# A nanobody on the helices of YmcA

The surface that this nanobody covers on YmcA, a cell fate regulator from Bacillaceae, is built from helices. Leucine, isoleucine, valine and phenylalanine side chains offer nonpolar ground, while aspartates, glutamines and lysines place charges and hydrogen-bonding groups among them. A binder must therefore match both the shape of the surface and its mixed chemistry. None of the nanobodies described here has been made or assayed, and their structures and binding outcomes alike are computed.

Target sequence: MAYSKEEILNKVEEITNRLDQLEEVERYKALEARLNENQKVKDLIEEIKKLQKQAVNLQAYGKVNAVKEIDQKIDAIQAEIDAIPIVDEFKSTQVVVNDLLQTLMSNIDVKVNEKFRAIE

Starting nanobody sequence: ELQLVESGGGLVQAGGSLTVSCAASGRFFILYYLGWSRQAPGKERELVAGIKNTGLAYYADSVKGRFTISRDNAKNTLYLQMNSLKPEDTAMYYCAAGFFSSGGYRDLESYDYWGQGTQVTVSG

Backbone model:
Amino acid sequence: MAYSKEEILNKVEEITNRLDQLEEVERYKALEARLNENQKVKDLIEEIKKLQKQAVNLQAYGKVNAVKEIDQKIDAIQAEIDAIPIVDEFKSTQVVVNDLLQTLMSNIDVKVNEKFRAIE
Amino acid sequence: ELQLVESGGGLVQAGGSLTVSCAASGRFFILYYLGWSRQAPGKERELVAGIKNTGLAYYADSVKGRFTISRDNAKNTLYLQMNSLKPEDTAMYYCAAGFFSSGGYRDLESYDYWGQGTQVTVSG
Repeated sequence: MAYSKEEILNKVEEITNRLDQLEEVERYKALEARLNENQKVKDLIEEIKKLQKQAVNLQAYGKVNAVKEIDQKIDAIQAEIDAIPIVDEFKSTQVVVNDLLQTLMSNIDVKVNEKFRAIE
Repeated sequence: ELQLVESGGGLVQAGGSLTVSCAASGRFFILYYLGWSRQAPGKERELVAGIKNTGLAYYADSVKGRFTISRDNAKNTLYLQMNSLKPEDTAMYYCAAGFFSSGGYRDLESYDYWGQGTQVTVSG
């Protein structure tokens, strides 16, 4: 019968890693949905949008000091969002998912380059 | 999920101009500070420009006065206008983003998310 103990353990590890990656994507989606429906986060984001529009107008008129004042207000609101307990979970899952996407895109790019070399 | 896709790279003569852009997917674009890094063959990646959601911008000394970073928060798009290009500007240019990091738009190490890059080649 066909597989060594090491081959079986390597297959188990491979399957486990693929399942974990799916769980991280699903966790990211669930956290994103909870954040999208969080009324405090929504209100804080709308405040940032208002301030950003003011900053764009002031920057267009060269009001550098006024833009810096608005920037400080936005920094304070972003710190308030960062203090919400679910945000740390969201940030960590987003980093994991981004790393996964980078790895997948890199693997696709390598395979496309290998195929083009073989054709030439 | 935040996905960053660069475009607009190409071959341009020294002294010329080129605009690269970055399309971002995701619902929280306005919360990110954004930036452009570049990596030439055999060199380390360097931060070329960064921009806060307010429009406040940082430029590396090597590109200040020649490059302009901008963002369109309604279209989830980041731009880098490159004027007076030099052969030394030849590099792979990467779109980058950071989330909830105070002051981080000025520091390459504070950017947690990036794209696959777009090649800019300046001849002459």

Residues are numbered sequentially along each chain, without an antibody numbering scheme. The binder is a 124-residue VHH with three recognition loops, CDR1, CDR2 and CDR3. Each round compares a variant with the parent sequence, meaning the best design up to that point.

## Round 1: L56K

Replacing L56 in the binder's CDR2 with lysine lowers the predicted affinity. The leucine rests against target V67 and D71. A lysine might seem a natural partner for the aspartate, but the variant cannot be placed reliably on the target, so there is no evidence that such a pair forms. Nearness to an acidic residue is evidently not enough to make every positive side chain useful. The parent sequence keeps L56.

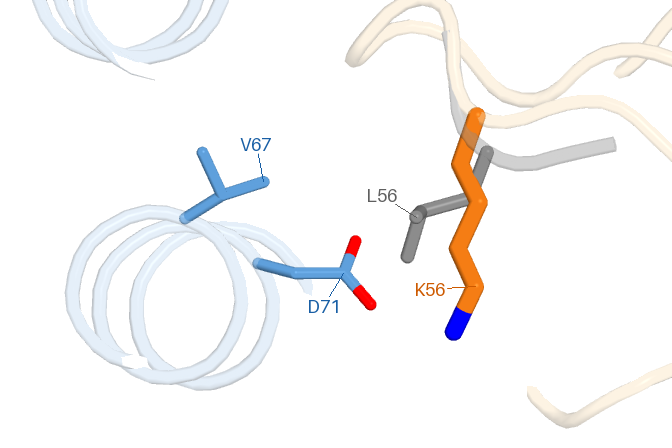
The L56K edit beside target V67 and D71, with the old side chain in gray, the new one in orange and the target's residues in blue. Only one of the repeated predictions is pictured each time, with dashes for its possible hydrogen bonds; the text follows the consensus of the predictions, so the two can differ.

## Round 2: K52S

The CDR2 edit K52S is disfavored by the calculation. Binder K52 lies against target D71 and forms salt bridges with D71 and D75. Serine has neither the charge nor the reach to do the same. The variant's position on the target is uncertain, but loss of this charge pairing is a plausible cause, and K52 stays.

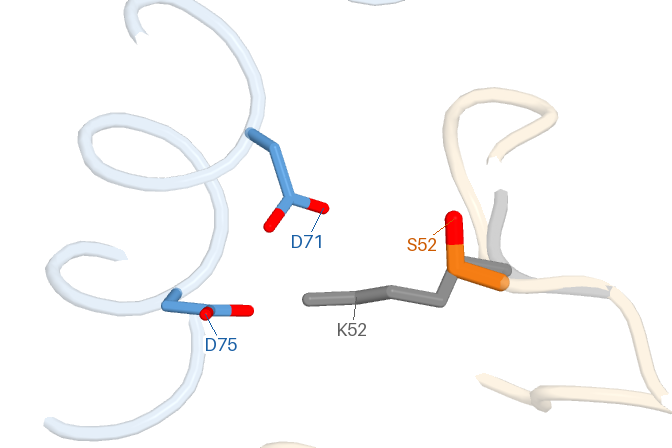
K52S near target D71 and D75, with the variant laid onto the parent's pose.

## Round 3: Y32S

With Y32S in CDR1, the modelled interaction gets weaker. The tyrosine forms a hydrogen bond to target Q94. Serine also carries a hydroxyl, but holds it close to the backbone, whereas tyrosine presents it at the end of a rigid ring. The shorter side chain probably cannot span the gap, although no dependable model of this complex is available to show it. The edit is dropped.

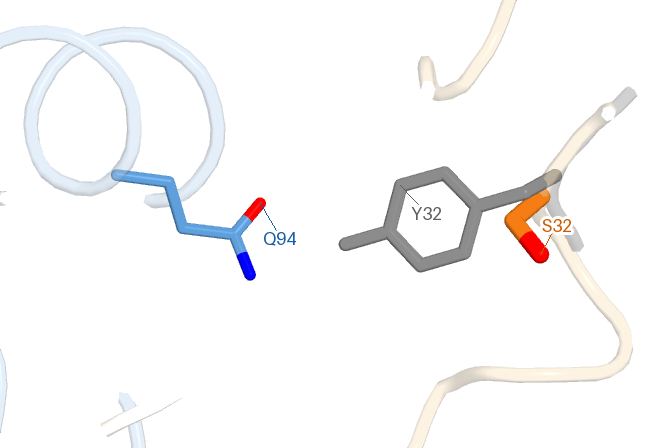
The Y32S edit, shown with target Q94.

## Round 4: F99W

Exchanging F99 in CDR3 for tryptophan is expected to enhance affinity. The phenylalanine sits against target F90 and K91. Tryptophan keeps those contacts, extends to V87 and forms a hydrogen bond to D82, while the neighboring binder residue F100 loses its contact with K91.

The indole ring appears well suited to a nonpolar patch with an acidic edge. It offers a broader face than a phenyl ring, along with an NH group that can donate a hydrogen bond to a carboxylate. W99 becomes part of the parent sequence.

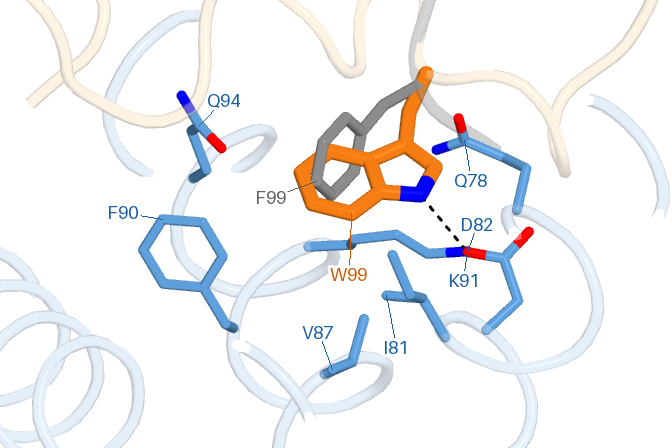
F99W among target residues including D82, V87, F90 and K91.

## Round 5: F100L

The adjacent edit F100L leaves the predicted affinity about the same. In the parent that carries W99, binder F100 leans on target Q78, and leucine does likewise. The aromatic ring thus seems to supply little here that a smaller hydrophobic group cannot. With no clear advantage to the edit, F100 remains.

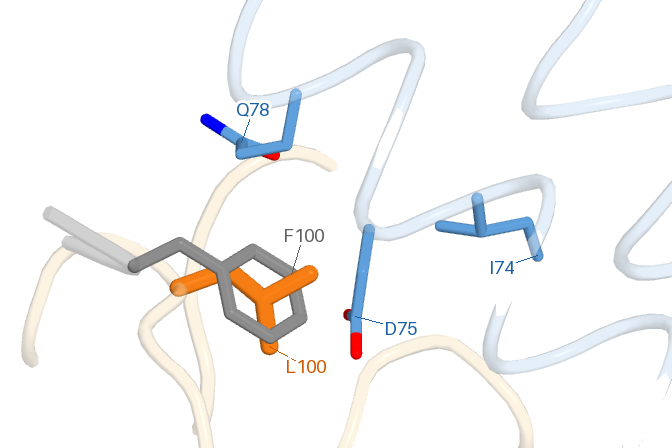
F100L with target I74, D75 and Q78.

## Round 6: K52H/W99K

The combination K52H/W99K, spanning CDR2 and CDR3, is strongly disfavored by the calculation. No trustworthy arrangement of the complex emerges, so any explanation rests on what is removed. Histidine is shorter than lysine and mostly uncharged at neutral pH, making it a poor substitute in the salt bridges to target D71 and D75. Lysine at 99 lacks the ring that covers target V87, F90 and K91. Either loss could matter, and their shares cannot be separated. Neither edit is kept.

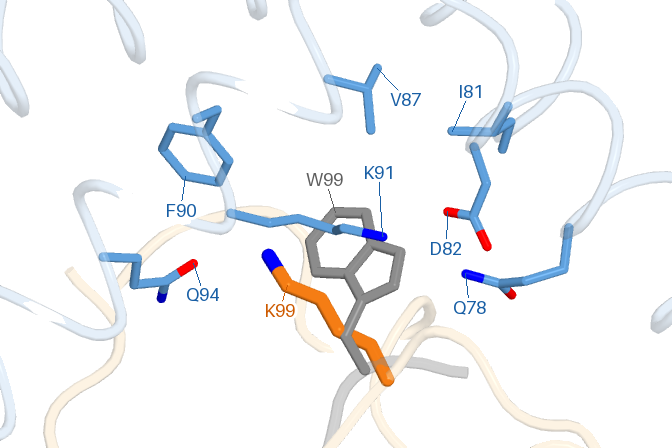
W99K laid onto the parent's pose, with target residues including D82, V87, F90 and K91.

## Round 7: F28Y/L31F

Predicted affinity is much lower for the CDR1 pair F28Y/L31F. In the parent, binder F28 nestles against target L35, I45 and F90, and binder L31 also meets I45. One edit brings a hydroxyl to this nonpolar cluster, and the other brings a larger, rigid ring. An unsatisfied polar group or crowding could be responsible, but the variant's binding geometry is unresolved and neither edit is examined alone. F28 and L31 are retained.

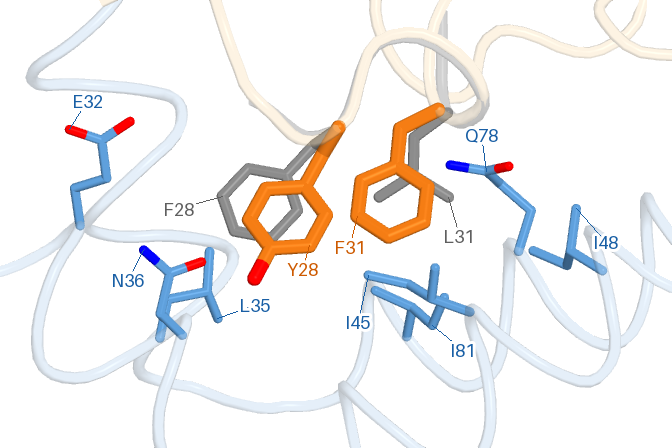
F28Y/L31F laid onto the parent's pose, with target residues including L35, I45, I48 and I81.

## Round 8: T54S

The calculation favors T54S in CDR2. Threonine touches target A55 and D71 and forms a hydrogen bond to D71. Serine, smaller by a methyl group, gives up A55 but remains against D71 and keeps the hydrogen bond.

Other contacts change as well. Binder F28 reaches target N36, and binder N53 gains a hydrogen bond to Q78. Meanwhile, the backbone of binder L2 loses its hydrogen bond to target Y28, and binder I30 and Y113 part from Q52 and V95, respectively. Removing the methyl may let the loops settle more comfortably, though this mixed exchange gives no clear cause. S54 is carried forward with W99.

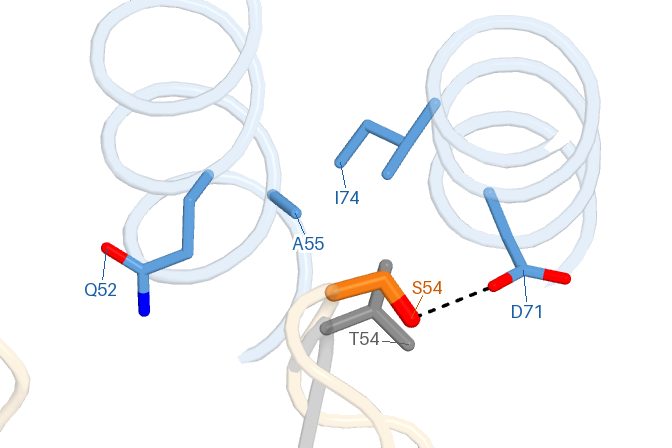
T54S with target Q52, A55, D71 and I74.

## Round 9: L56R/F100K

The modelled interaction gets stronger with L56R/F100K. In CDR2, arginine gives up the leucine's contact with target V67, stays against D71 and forms a salt bridge to it. In CDR3, F100 lies along target D75 and Q78 in the current parent, whereas its replacement only grazes D82 and K91. Binder S54 gains contact with target I74, W99 gains a backbone hydrogen bond to K91, and K52 no longer lies closely against D71.

Both edits add positive charge near target aspartates, which may explain the gain. Arginine's broad guanidinium group might engage D71 in a way that the lysine of round 1 cannot, but this paired change does not establish what either edit contributes. Both enter the parent sequence.

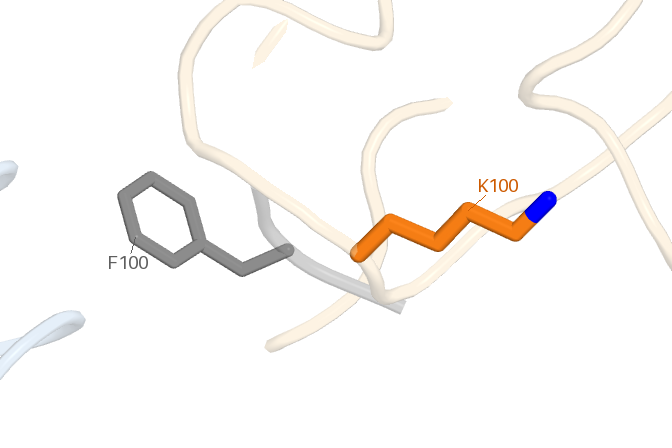
F100K, with the old binder laid onto the new pose and no target residue close enough to be drawn.

## Round 10: N53R

N53R, in CDR2, is expected to reduce affinity sharply. The asparagine forms a hydrogen bond to target Q78. Arginine also bonds to Q78, lies against it and adds a backbone hydrogen bond to Q52, so the contacts do not explain the result. There may be a cost to fitting a long, charged side chain into a loop that already holds K52 and R56. The parent sequence keeps N53.

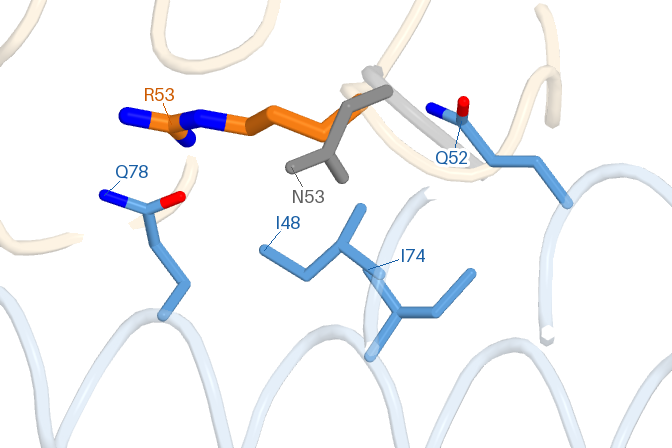
N53R with target I48, Q52, I74 and Q78.

## Round 11: Y32K

Placing lysine in CDR1 through Y32K makes the modelled interaction far weaker. The tyrosine's hydrogen bond to target Q94 gives way to a marginal contact. Binder E1 also loses its packing against target Y28, as does S54 against I74. Taken with Y32S, this suggests that neither a hydroxyl alone nor length alone replaces tyrosine, whose ring holds a polar group at a fixed reach. Y32 stays.

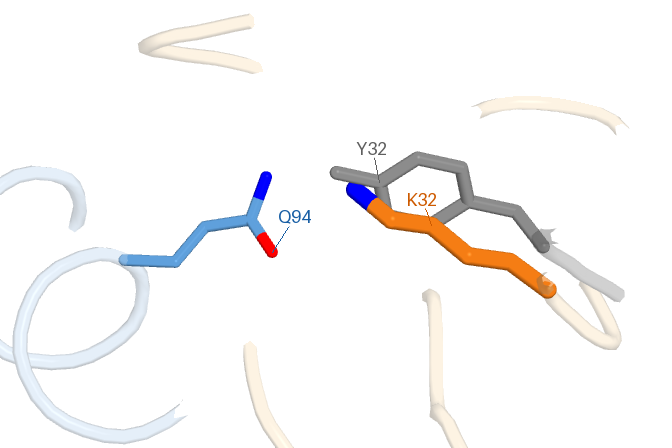
The Y32K edit, shown with target Q94.

## Round 12: W99Q

Predicted affinity is lower after the CDR3 edit W99Q. Glutamine preserves the contact with target K91 and the backbone hydrogen bond to it, but loses V87, F90 and the hydrogen bond to D82. Although its amide can donate hydrogen bonds, it does not reproduce that of the indole. The value of tryptophan probably lies in combining a well-placed donor with a wide nonpolar face, and W99 is retained.

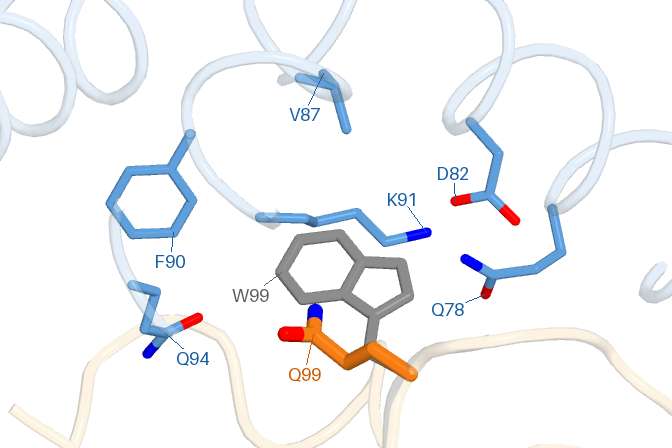
W99Q among target residues including D82, V87, F90 and K91.

## Round 13: K100L

The calculation heavily disfavors K100L in CDR3. Lysine is scarcely in contact with target D82 and K91, while leucine settles against Q78 and D82. Binder Y113 gains contact with target V95, and W114 gains a backbone hydrogen bond to Q102. In exchange, S54 leaves target I74 and W99 loses its backbone hydrogen bond to K91.

The lost contacts are those that appear in round 9. Lysine may support that seating of the loops, or its charge may attract the target's aspartates without close contact. Since leucine and phenylalanine perform alike in round 5, this result suggests that F100K contributes to the gain in round 9. K100 remains.

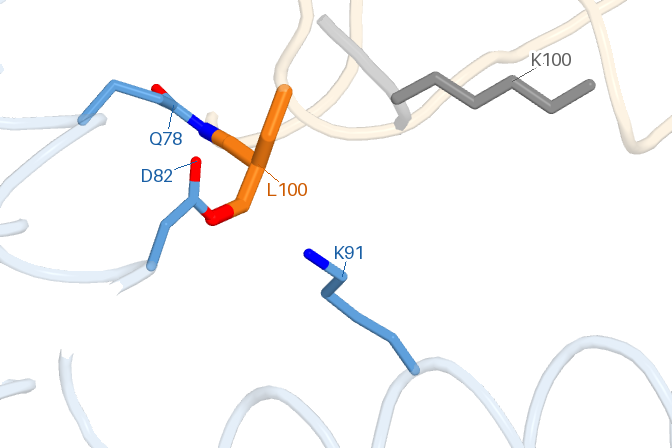
K100L with target Q78, D82 and K91.

## Round 14: S54T

Restoring threonine in CDR2 with S54T is expected to reduce affinity. Both residues form a hydrogen bond to target D71 and touch D71 and I74, so their contacts do not account for the difference. The preference nevertheless agrees with round 8, now with R56 and K100 present. Threonine's branching close to the backbone may constrain the loop unfavorably. The parent sequence keeps S54.

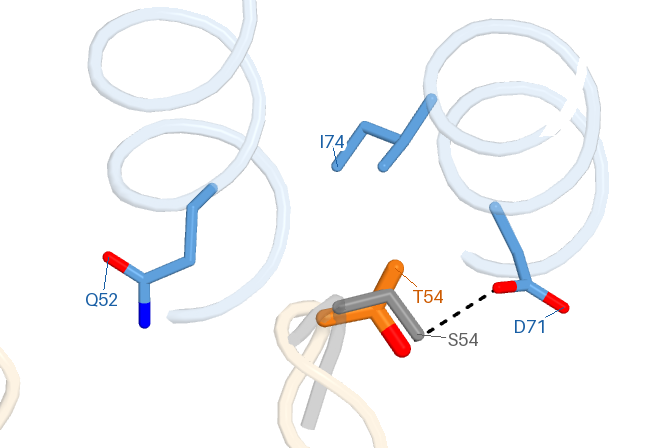
S54T with target Q52, D71 and I74.

## Round 15: S54Y/D112N

With S54Y/D112N, in CDR2 and CDR3, predicted affinity is far lower. Tyrosine spreads across target Q52, A55, V67, D71 and I74, and trades serine's hydrogen bond to D71 for one to Q59. At binder position 112, a backbone hydrogen bond to target N98 becomes a simple contact.

Elsewhere, binder R56 gains a salt bridge to target D75, W99 reaches L35, and Y113 bonds to Y28. Binder E1 loses its hold on target Y28, and binder F28 separates from F90. The bulky tyrosine may disturb interactions that matter more than those it adds, but D112N could also be responsible. Both edits are set aside.

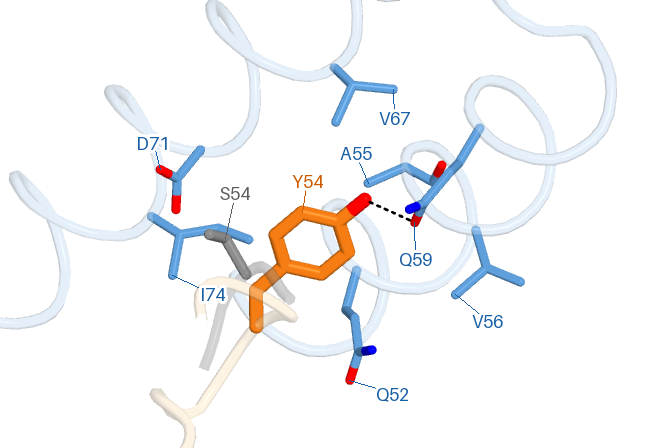
S54Y among target residues including Q52, A55, Q59, V67, D71 and I74.

## Round 16: L31A/Y32T

The modelled interaction becomes much weaker when CDR1 carries L31A/Y32T. In the parent, L31 fits against target I45 and I81, and Y32 bonds to Q94. The smaller replacements meet Q78 instead, alanine only faintly, and the binder shifts on the target. Binder N53 gains a backbone hydrogen bond to Q52, but E1, F28 and I30 lose their packing against target Y28, I45 and I48, respectively. Shortening both side chains seems to unseat the loop, though the effect cannot be assigned to either alone. The parent sequence is unchanged.

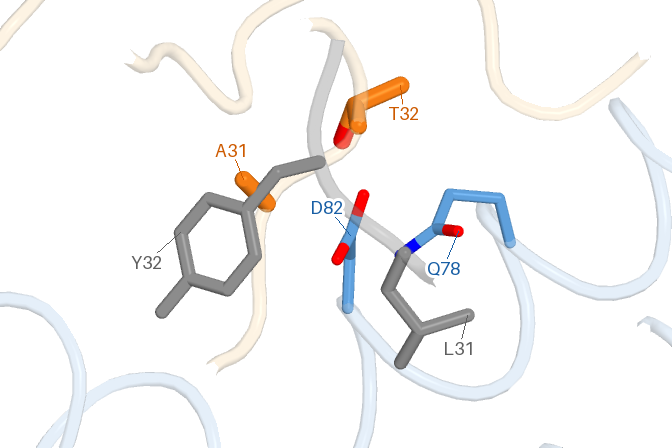
L31A/Y32T with target Q78 and D82, the old binder laid onto the new pose.

## The resulting design

The best design of the series is that of round 9, which carries T54S/L56R/F99W/F100K. Its predicted affinity is far higher than that of the starting nanobody, and its interface is modelled with moderate confidence.

Final sequence: ELQLVESGGGLVQAGGSLTVSCAASGRFFILYYLGWSRQAPGKERELVAGIKNSGRAYYADSVKGRFTISRDNAKNTLYLQMNSLKPEDTAMYYCAAGWKSSGGYRDLESYDYWGQGTQVTVSG

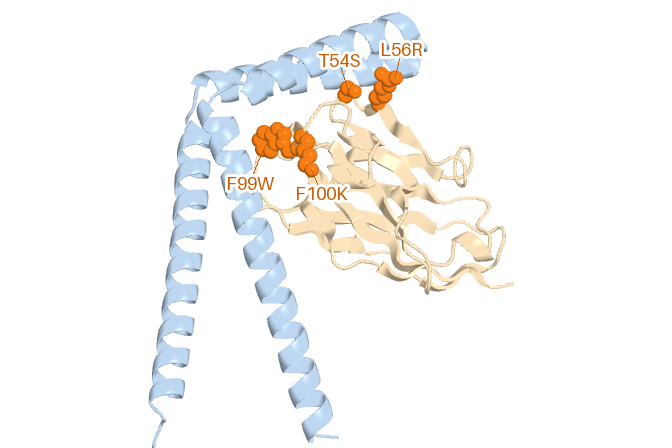
The whole final complex, with the target in pale blue, the binder in pale orange and the side chains that differ from the start as orange spheres.

## What YmcA asks of a binder

In CDR1, the predictions favor keeping the nonpolar side chains F28, I30 and L31, which together cover target L35, I45, I48, I81 and F90. Beside them, tyrosine at 32 reaches target Q94 and is preferred to serine or lysine. Paired edits that enlarge or shrink these loop residues are strongly disfavored.

In CDR2, the predictions favor positive charge at particular positions facing target D71 and D75. Lysine at 52 bridges both aspartates. Arginine at 56 pairs with D71, although its benefit is seen only together with K100, and lysine at 56 is disfavored in the starting design. The positions between them are best kept compact and polar, with asparagine at 53 for target Q78 and serine at 54 for D71.

In CDR3, the predictions favor tryptophan at 99, where it covers target V87, F90 and K91 and bonds to D82. At 100 they prefer lysine to leucine, despite its slight direct contact. Binder D112 and Y113 extend the modelled interface to target Q94 and N98.

The calculations argue against giving up the rings at 32 and 99, removing the charge at 52 or 100, and adding bulk at 53 or 54. On this surface, a side chain that touches more of the target can still lower the predicted affinity.